# Nanobody swaps against a bacterial Rieske domain-containing protein

Target, a bacterial Rieske domain-containing protein: MTQSPPGPADAFYPRPIELRDLHRGVVQVRDVGEGVEVVVIPDGDKLYVLREACPHMGGPLSQATYCRKDGTLECPWHGYLFDVATGALRDNPNERIMASLREPTECFRPERAPRYALTLLAYTVIGDRAYVSRTRGRE

Starting nanobody (numbered sequentially, not by an antibody scheme): EVQLVESGGGLVQAGGSLRLSCVASGISSLPFFTAWYRQPPGNERDWVATILGGTLDYADSVKGRFTVSRDNAKNTLYLQMNSLEPEDTATYYCWDTDSKIWGQGTLVTVSS

The two are predicted to dock like this:
Amino acid sequence: MTQSPPGPADAFYPRPIELRDLHRGVVQVRDVGEGVEVVVIPDGDKLYVLREACPHMGGPLSQATYCRKDGTLECPWHGYLFDVATGALRDNPNERIMASLREPTECFRPERAPRYALTLLAYTVIGDRAYVSRTRGRE
Amino acid sequence: EVQLVESGGGLVQAGGSLRLSCVASGISSLPFFTAWYRQPPGNERDWVATILGGTLDYADSVKGRFTVSRDNAKNTLYLQMNSLEPEDTATYYCWDTDSKIWGQGTLVTVSS
């Protein structure tokens, strides 16, 4: 009998993603248990899994704009633009807007605006399901 | 319209081999997730094999005997079945996540 991955209660969220139910190229949400929702984006031969809440202020990434050509995910609240494969910030609208509004001072430093990153999650495929890791995914 | 056509089934003696094909038409590319299922006579449809990106997985009952593969240029999913056993007798189906449809299936009968 095949064992679950090492430390299943500690390593993976308890509710798997049913792969048959996913839609290609669409931002969609799945409940993985323990009050956690993830955004799932299947595109080409890739499956991106990330926390649903924007790292900036918790904006709903379920409503984000996914651009396959650019590989980006844009949060609808404040326009933060992320690389979907790495989670890295591609455009920081707060820094850009602040830099355009007034001259920097000792206490107003647009270049010090926080740089957020998506919480990408790894997953393991078992059968026709994907179990989402509590640990960050590669890239 | 999207269509899935399984083929390659037939009657084969135990120990034999068959190669199943699932050709998808009406789509530009196979989806990220493709899988084979089978339905033994009088039973429910069971999962057989999965391809997701570079990840392959197989049901325990077929590991080492079956090999799944895909040809993205031809929009075709393959199932190579070796060392067939009577318990492998079933109608084999492919699942296409984009279309959310099953094909007609292809019957494999393994005689003892």
């Amino acid at each position: 009998m095949t064992q679950s991955p090492p430390g299943p209660a500690d390593a993976f969220y308890p509710r798997p993603i049913e792969l048959r139910d996913l839609h290609r190229g669409v931002v969609q949400v799945r409940d993985v248990g323990e009050g956690v929702e993830v955004v799932v984006i299947p595109d080409g031969d890739k499956l991106y899994v990330l926390r649903e809440a924007c790292p900036h202020m918790g904006g709903p990434l379920s409503q984000a704009t996914y651009c396959r050509k650019d590989g980006t995910l844009e949060c609808p609240w404040h326009g933060y633009l992320f690389d979907v494969a790495t989670g890295a910030l591609r455009d920081n609208p707060n820094e850009r807007i602040m830099a355009s509004l007034r001259e920097p001072t000792e206490c107003f430093r647009p270049e010090r605006a926080p740089r957020y990153a998506l919480t990408l999650l790894a997953y393991t495929v078992i059968g026709d399901r994907a179990y989402v890791s509590r640990t960050r995914g590669r890239e | 319209e999207v269509q899935l056509v399984e083929s390659g089934g037939g009657l084969v003696q135990a120990g034999g081999s068959l190669r199943l094909s699932c050709v998808a038409s009406g789509i530009s590319s196979l989806p990220f997730f493709t899988a084979w299922y089978r339905q033994p006579p009088g039973n429910e449809r069971d999962w057989v094999a999965t391809i997701l990106g570079g990840t392959l997985d197989y049901a325990d009952s077929v590991k080492g005997r079956f090999t799944v593969s895909r040809d993205n240029a031809k929009n075709t999913l393959y199932l190579q079945m070796n060392s067939l056993e009577p318990e492998d007798t079933a109608t084999y189906y492919c699942w296409d996540t984009d279309s959310k449809i099953w094909g007609q299936g292809t019957l494999v009968t393994v005689s003892s």

All structures and effects on binding described here were computed, not measured.

1. The first candidate, K100->R in CDR3, was computed to be neutral. K100 had hydrogen-bonded to the backbone of target R20 and L22 and rested against D21 and H23. Arginine, which has more hydrogen-bond donors, kept those contacts and also reached the D21 backbone, while binder D98 lost its packing against target R24. The starting design remained the incumbent.

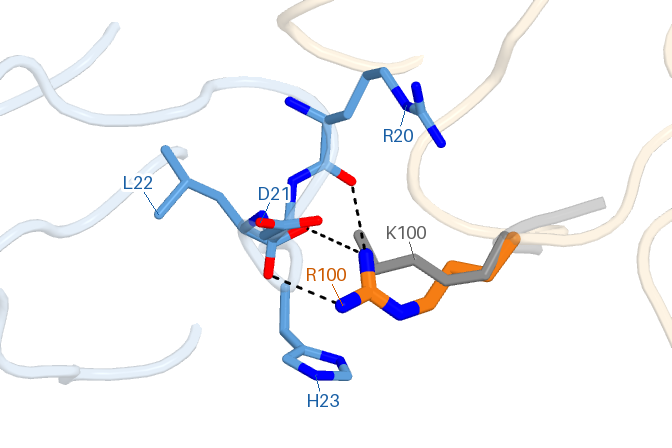
K100->R, with the old side chain in gray, the new one in orange and target R20, D21, L22 and H23 in blue. Dashes in these pictures mark polar contacts in a single prediction; the description keeps to bonds found in a majority of the models.

2. S29->H in CDR1 together with D98->E in CDR3 underperformed in silico. Both positions faced target R24. Histidine lay against it and kept one hydrogen bond but lost the backbone one, and the longer glutamate kept the salt bridge without the packing. Contacts from binder L52 to target L19 and from binder K100 to target D21 also disappeared. Neither swap could be blamed separately, and both were dropped.

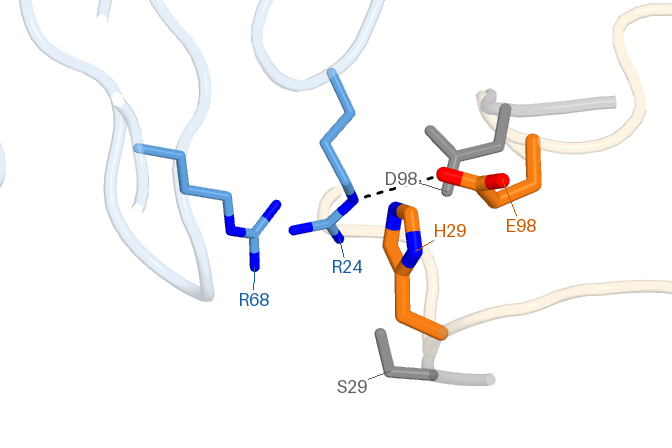
S29->H and D98->E with target R24 and R68.

3. L52->F in CDR2, combined with K100->R, was favored by the calculation. Leucine had touched target L19 and L47, and the larger ring extended across this hydrophobic patch to Y123 and V125. Binder R100 behaved as in candidate 1, again with the loss of D98's packing. Since K100->R alone had been neutral, the gain probably came from L52->F or from the pairing. Both swaps entered the incumbent.

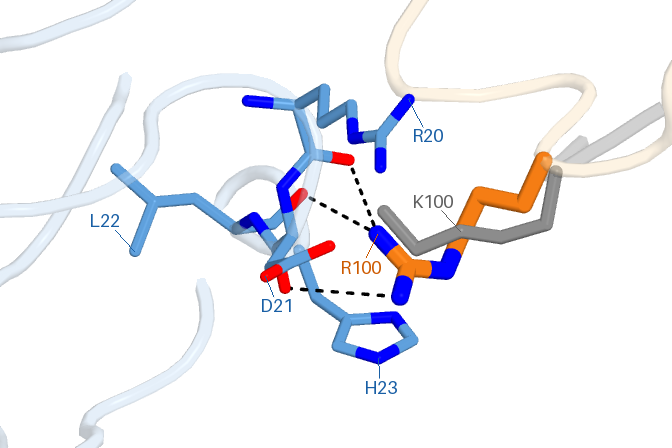
K100->R beside target R20, D21, L22 and H23.

4. D98->N made no appreciable predicted difference. The uncharged amide gave up the salt bridge and only grazed target R24, whose backbone hydrogen bond with the binder passed from S29 to L30. Binder F32 lost contact with target D45, and binder W95 lost a hydrogen bond to the target R20 backbone. The salt bridge thus appeared dispensable in this setting. The incumbent kept D98.

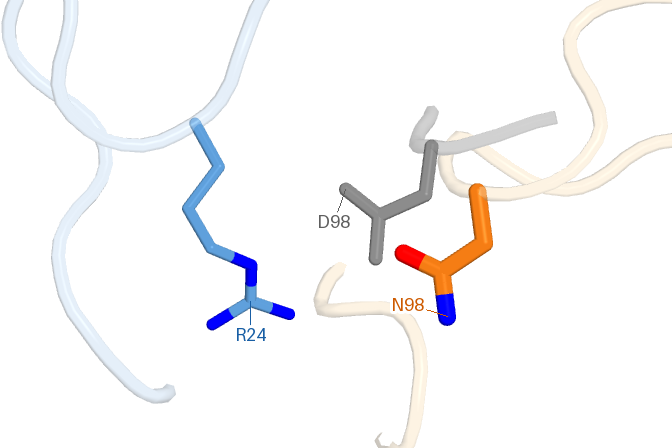
D98->N next to target R24.

5. For D98->L, the predicted effect was negative. Leucine replaced the salt bridge to target R24 with simple packing, and the backbone hydrogen bonds from binder S29 and W95 to target R24 and R20 were lost. Asparagine had removed the charge without penalty, so the likelier problem was a nonpolar side chain beside the charged arginine. The swap was discarded.

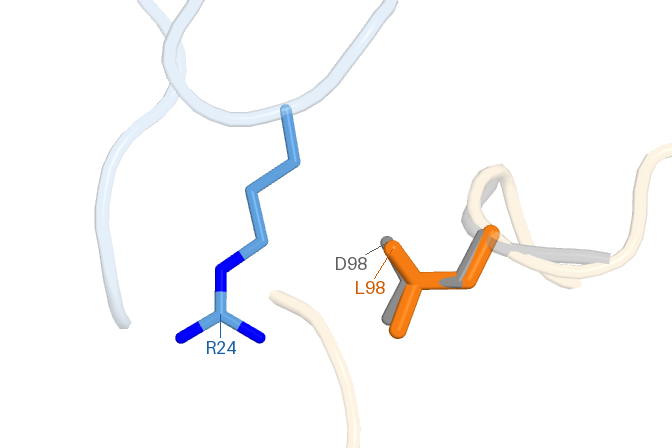
D98->L next to target R24.

6. The F52->V candidate performed on a par with the incumbent in silico. Of target L19, L47, Y123 and V125, the small valine reached only V125. Meanwhile binder F32 gained contacts with target K46 and L47, which may have offset the loss. The incumbent retained F52.

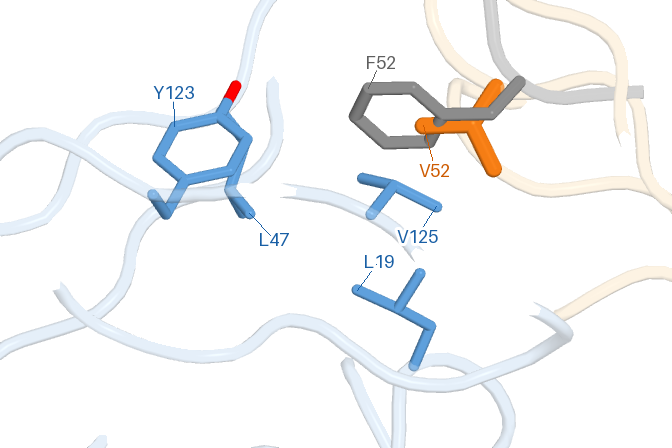
F52->V with target L19, L47, Y123 and V125.

7. T97->F in CDR3 was computed to be favorable. In the incumbent, threonine had touched only target R20, whereas the ring lay against L22, H23, R24 and P42. Target R20 gained a hydrogen bond from binder Y37 and packing from binder W102, although binder S29, W95 and R100 each lost a backbone hydrogen bond. Covering leucine, proline and neighboring residues with a broad nonpolar ring plausibly outweighed those losses. This candidate became the incumbent.

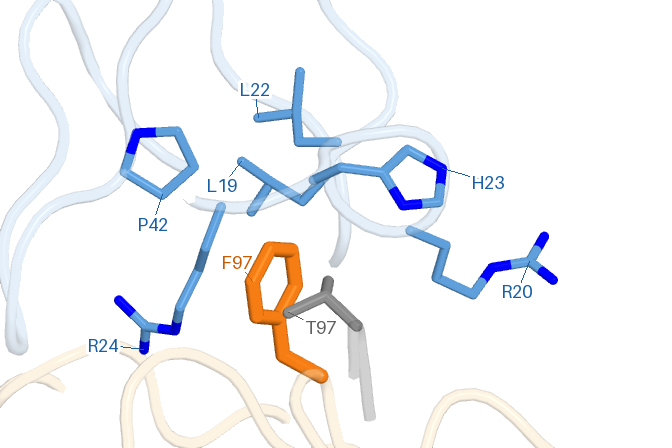
T97->F among target L19, R20, L22, H23, R24 and P42.

8. F32->V in CDR1 plus F97->R was strongly disfavored by the calculation. Binder F32 had contacted target R24, P42, D45, K46 and L47, and binder F97 had covered the adjoining surface. The candidate could not be placed reliably on the target, so its contacts were unknown. Lost packing or a positive charge near target R20 and R24 could have been responsible, but neither swap was tested alone. The incumbent stood.

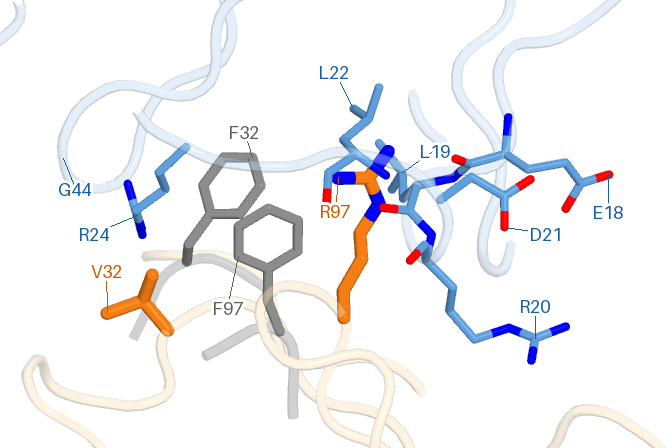
F97->R and F32->V laid onto the earlier design's pose, with target E18, L19, R20, D21, L22, R24 and G44.

9. With F52->V and D98->S, the nanobody was expected to be a much weaker binder. The swaps removed the ring that had met target L19, Y123 and V125 and the charge that had paired with target R24, and no dependable binding geometry emerged. Valine had been tolerated in candidate 6, so the difference could have lain in the serine, the presence of F97 or the combination. Neither swap was kept.

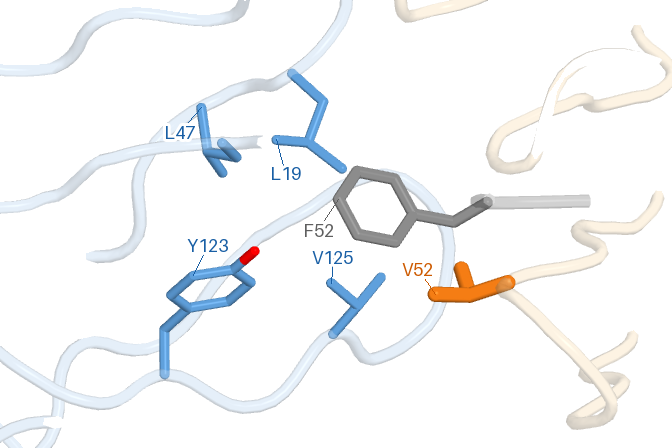
F52->V near target L19, L47, Y123 and V125.

10. F52->Y underperformed by a wide margin in silico. Tyrosine stayed against target Y123 and V125 and hydrogen-bonded to Y123, but no longer touched L19. Target R20 also lost its contacts with binder F33 and its hydrogen bond with binder Y37, while binder D98 gained packing against target R24. The hydroxyl may have drawn the ring away from a position that suited this largely nonpolar patch. F52 stayed.

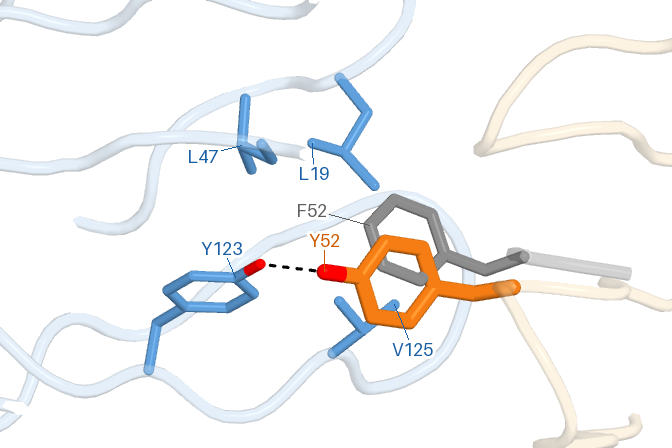
F52->Y with target L19, L47, Y123 and V125.

11. The predicted effect of F52->I was strongly negative. The complex was too uncertain to show what replaced the ring's contacts with target L19, Y123 and V125. Hydrophobicity alone seemed insufficient here. Given the earlier tolerance of valine, any need for phenylalanine's flat shape probably depended on the rest of the interface, which now included F97. The incumbent was unchanged.

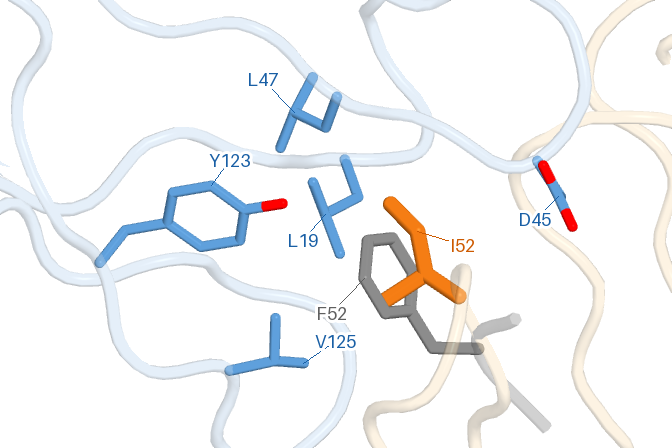
F52->I with target L19, D45, L47, Y123 and V125.

12. F32->I outperformed the incumbent in silico. Isoleucine kept contact with target D45 and K46, gave up R24, P42 and L47, and formed a main-chain hydrogen bond with the G44 backbone. Binder F52 now reached target L47, binder F97 reached target L19, and binder W95 regained its bond to the target R20 backbone. Against that, binder Y37 lost its hydrogen bond to R20, and binder R100 lost those to the R20 and L22 backbone. The smaller side chain may have let the loop and nearby rings settle better. The swap was carried forward.

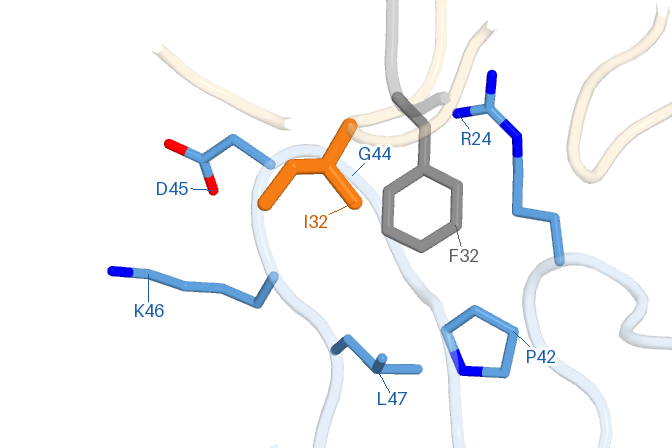
F32->I among target R24, P42, G44, D45, K46 and L47.

13. R100->K was computed to be highly unfavorable. Arginine had both touched and hydrogen-bonded to target H23, whereas lysine kept the packing and bonded instead to the backbone of target R20 and L22. Binder W95 and F97 lost their hydrogen bonds to the backbone of target R20 and R24, respectively. These exchanges did not readily explain so large a penalty, particularly as the two residues had been interchangeable in candidate 1. R100 was retained.

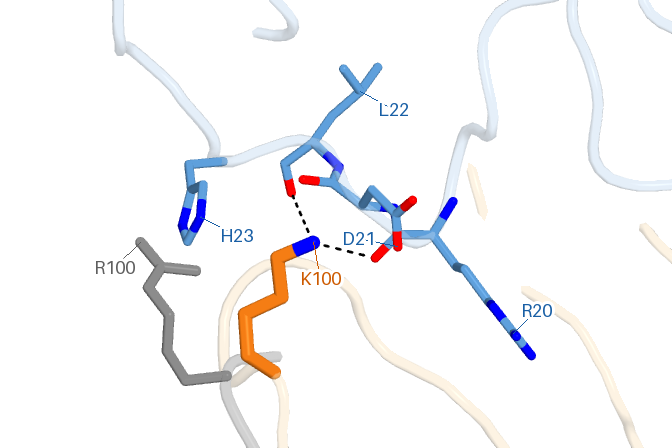
R100->K beside target R20, D21, L22 and H23.

14. F33->H in CDR1 was heavily disfavored by the calculation. Phenylalanine had rested on target L19 and D128. Histidine instead touched target D45 and hydrogen-bonded to the G44 backbone, and the nanobody shifted. Binder I32 lost its hold on target G44 and K46, and binder F52 left target Y123, despite new contacts from binder T55, F97 and R100. The polar ring apparently competed with I32 for G44 while abandoning its own packing site. The swap was rejected.

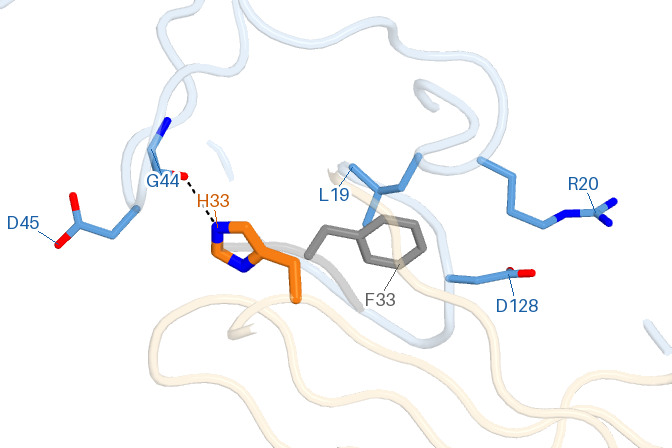
F33->H with target L19, R20, G44, D45 and D128.

15. L30->V in CDR1 gave a candidate expected to be a far weaker binder. Leucine had only brushed target R24, and the valine variant yielded no trustworthy placement, so the contacts left the result unexplained. An effect of the beta-branched side chain on loop shape was one possibility. The incumbent kept L30.

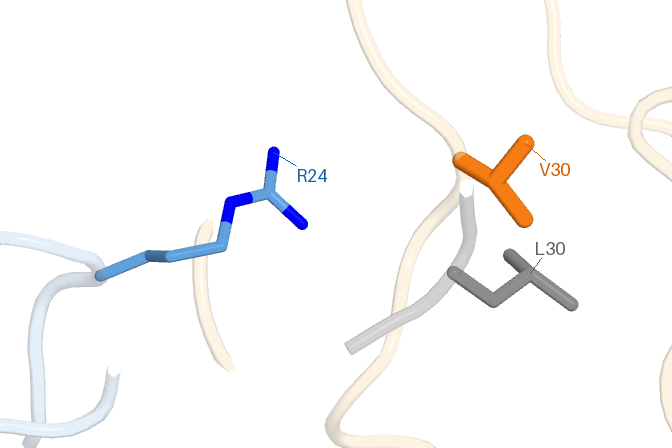
L30->V near target R24.

16. R100->Q left the prediction essentially unchanged. Glutamine made only marginal contact with target H23, giving up arginine's hydrogen bond and packing. Neither those contacts nor the positive charge therefore seemed essential, which suggested that the penalty in candidate 13 was particular to lysine in this setting. The swap was not adopted.

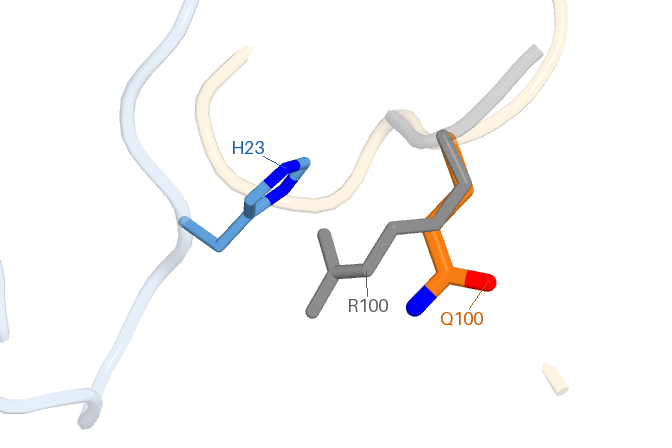
R100->Q next to target H23.

The best design was candidate 12, which carried F32->I, L52->F, T97->F and K100->R. It far outperformed the starting nanobody in silico, and its interface was predicted with confidence.

Final sequence: EVQLVESGGGLVQAGGSLRLSCVASGISSLPIFTAWYRQPPGNERDWVATIFGGTLDYADSVKGRFTVSRDNAKNTLYLQMNSLEPEDTATYYCWDFDSRIWGQGTLVTVSS

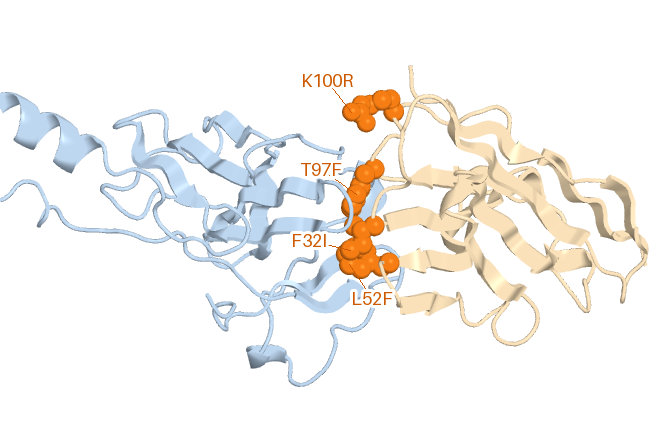
The whole final complex, with the target in pale blue, the binder in pale orange and the side chains that differ from the start as orange spheres.

Against this target, the predictions favored a binder with phenylalanines at 33, 52 and 97 gathered around target L19. F52 also covered target L47, Y123 and V125, and F97 covered target L22, R24 and P42. At binder position 32 they preferred isoleucine to phenylalanine, with the main chain bonded to target G44. Around this core, binder Y37, W95 and W102 met target R20, and binder Y37, W47, T50 and D57 engaged target G127 or D128, though none of these was varied.

Binder position 98, facing target R24, accepted aspartate or asparagine, and position 100 accepted arginine or glutamine. The calculations disfavored polar rings at 33 and 52, leucine at 98 and valine at 30. In designs carrying F97 they also disfavored isoleucine at 52 and lysine at 100, so tolerance seen in one incumbent was a poor guide to later ones.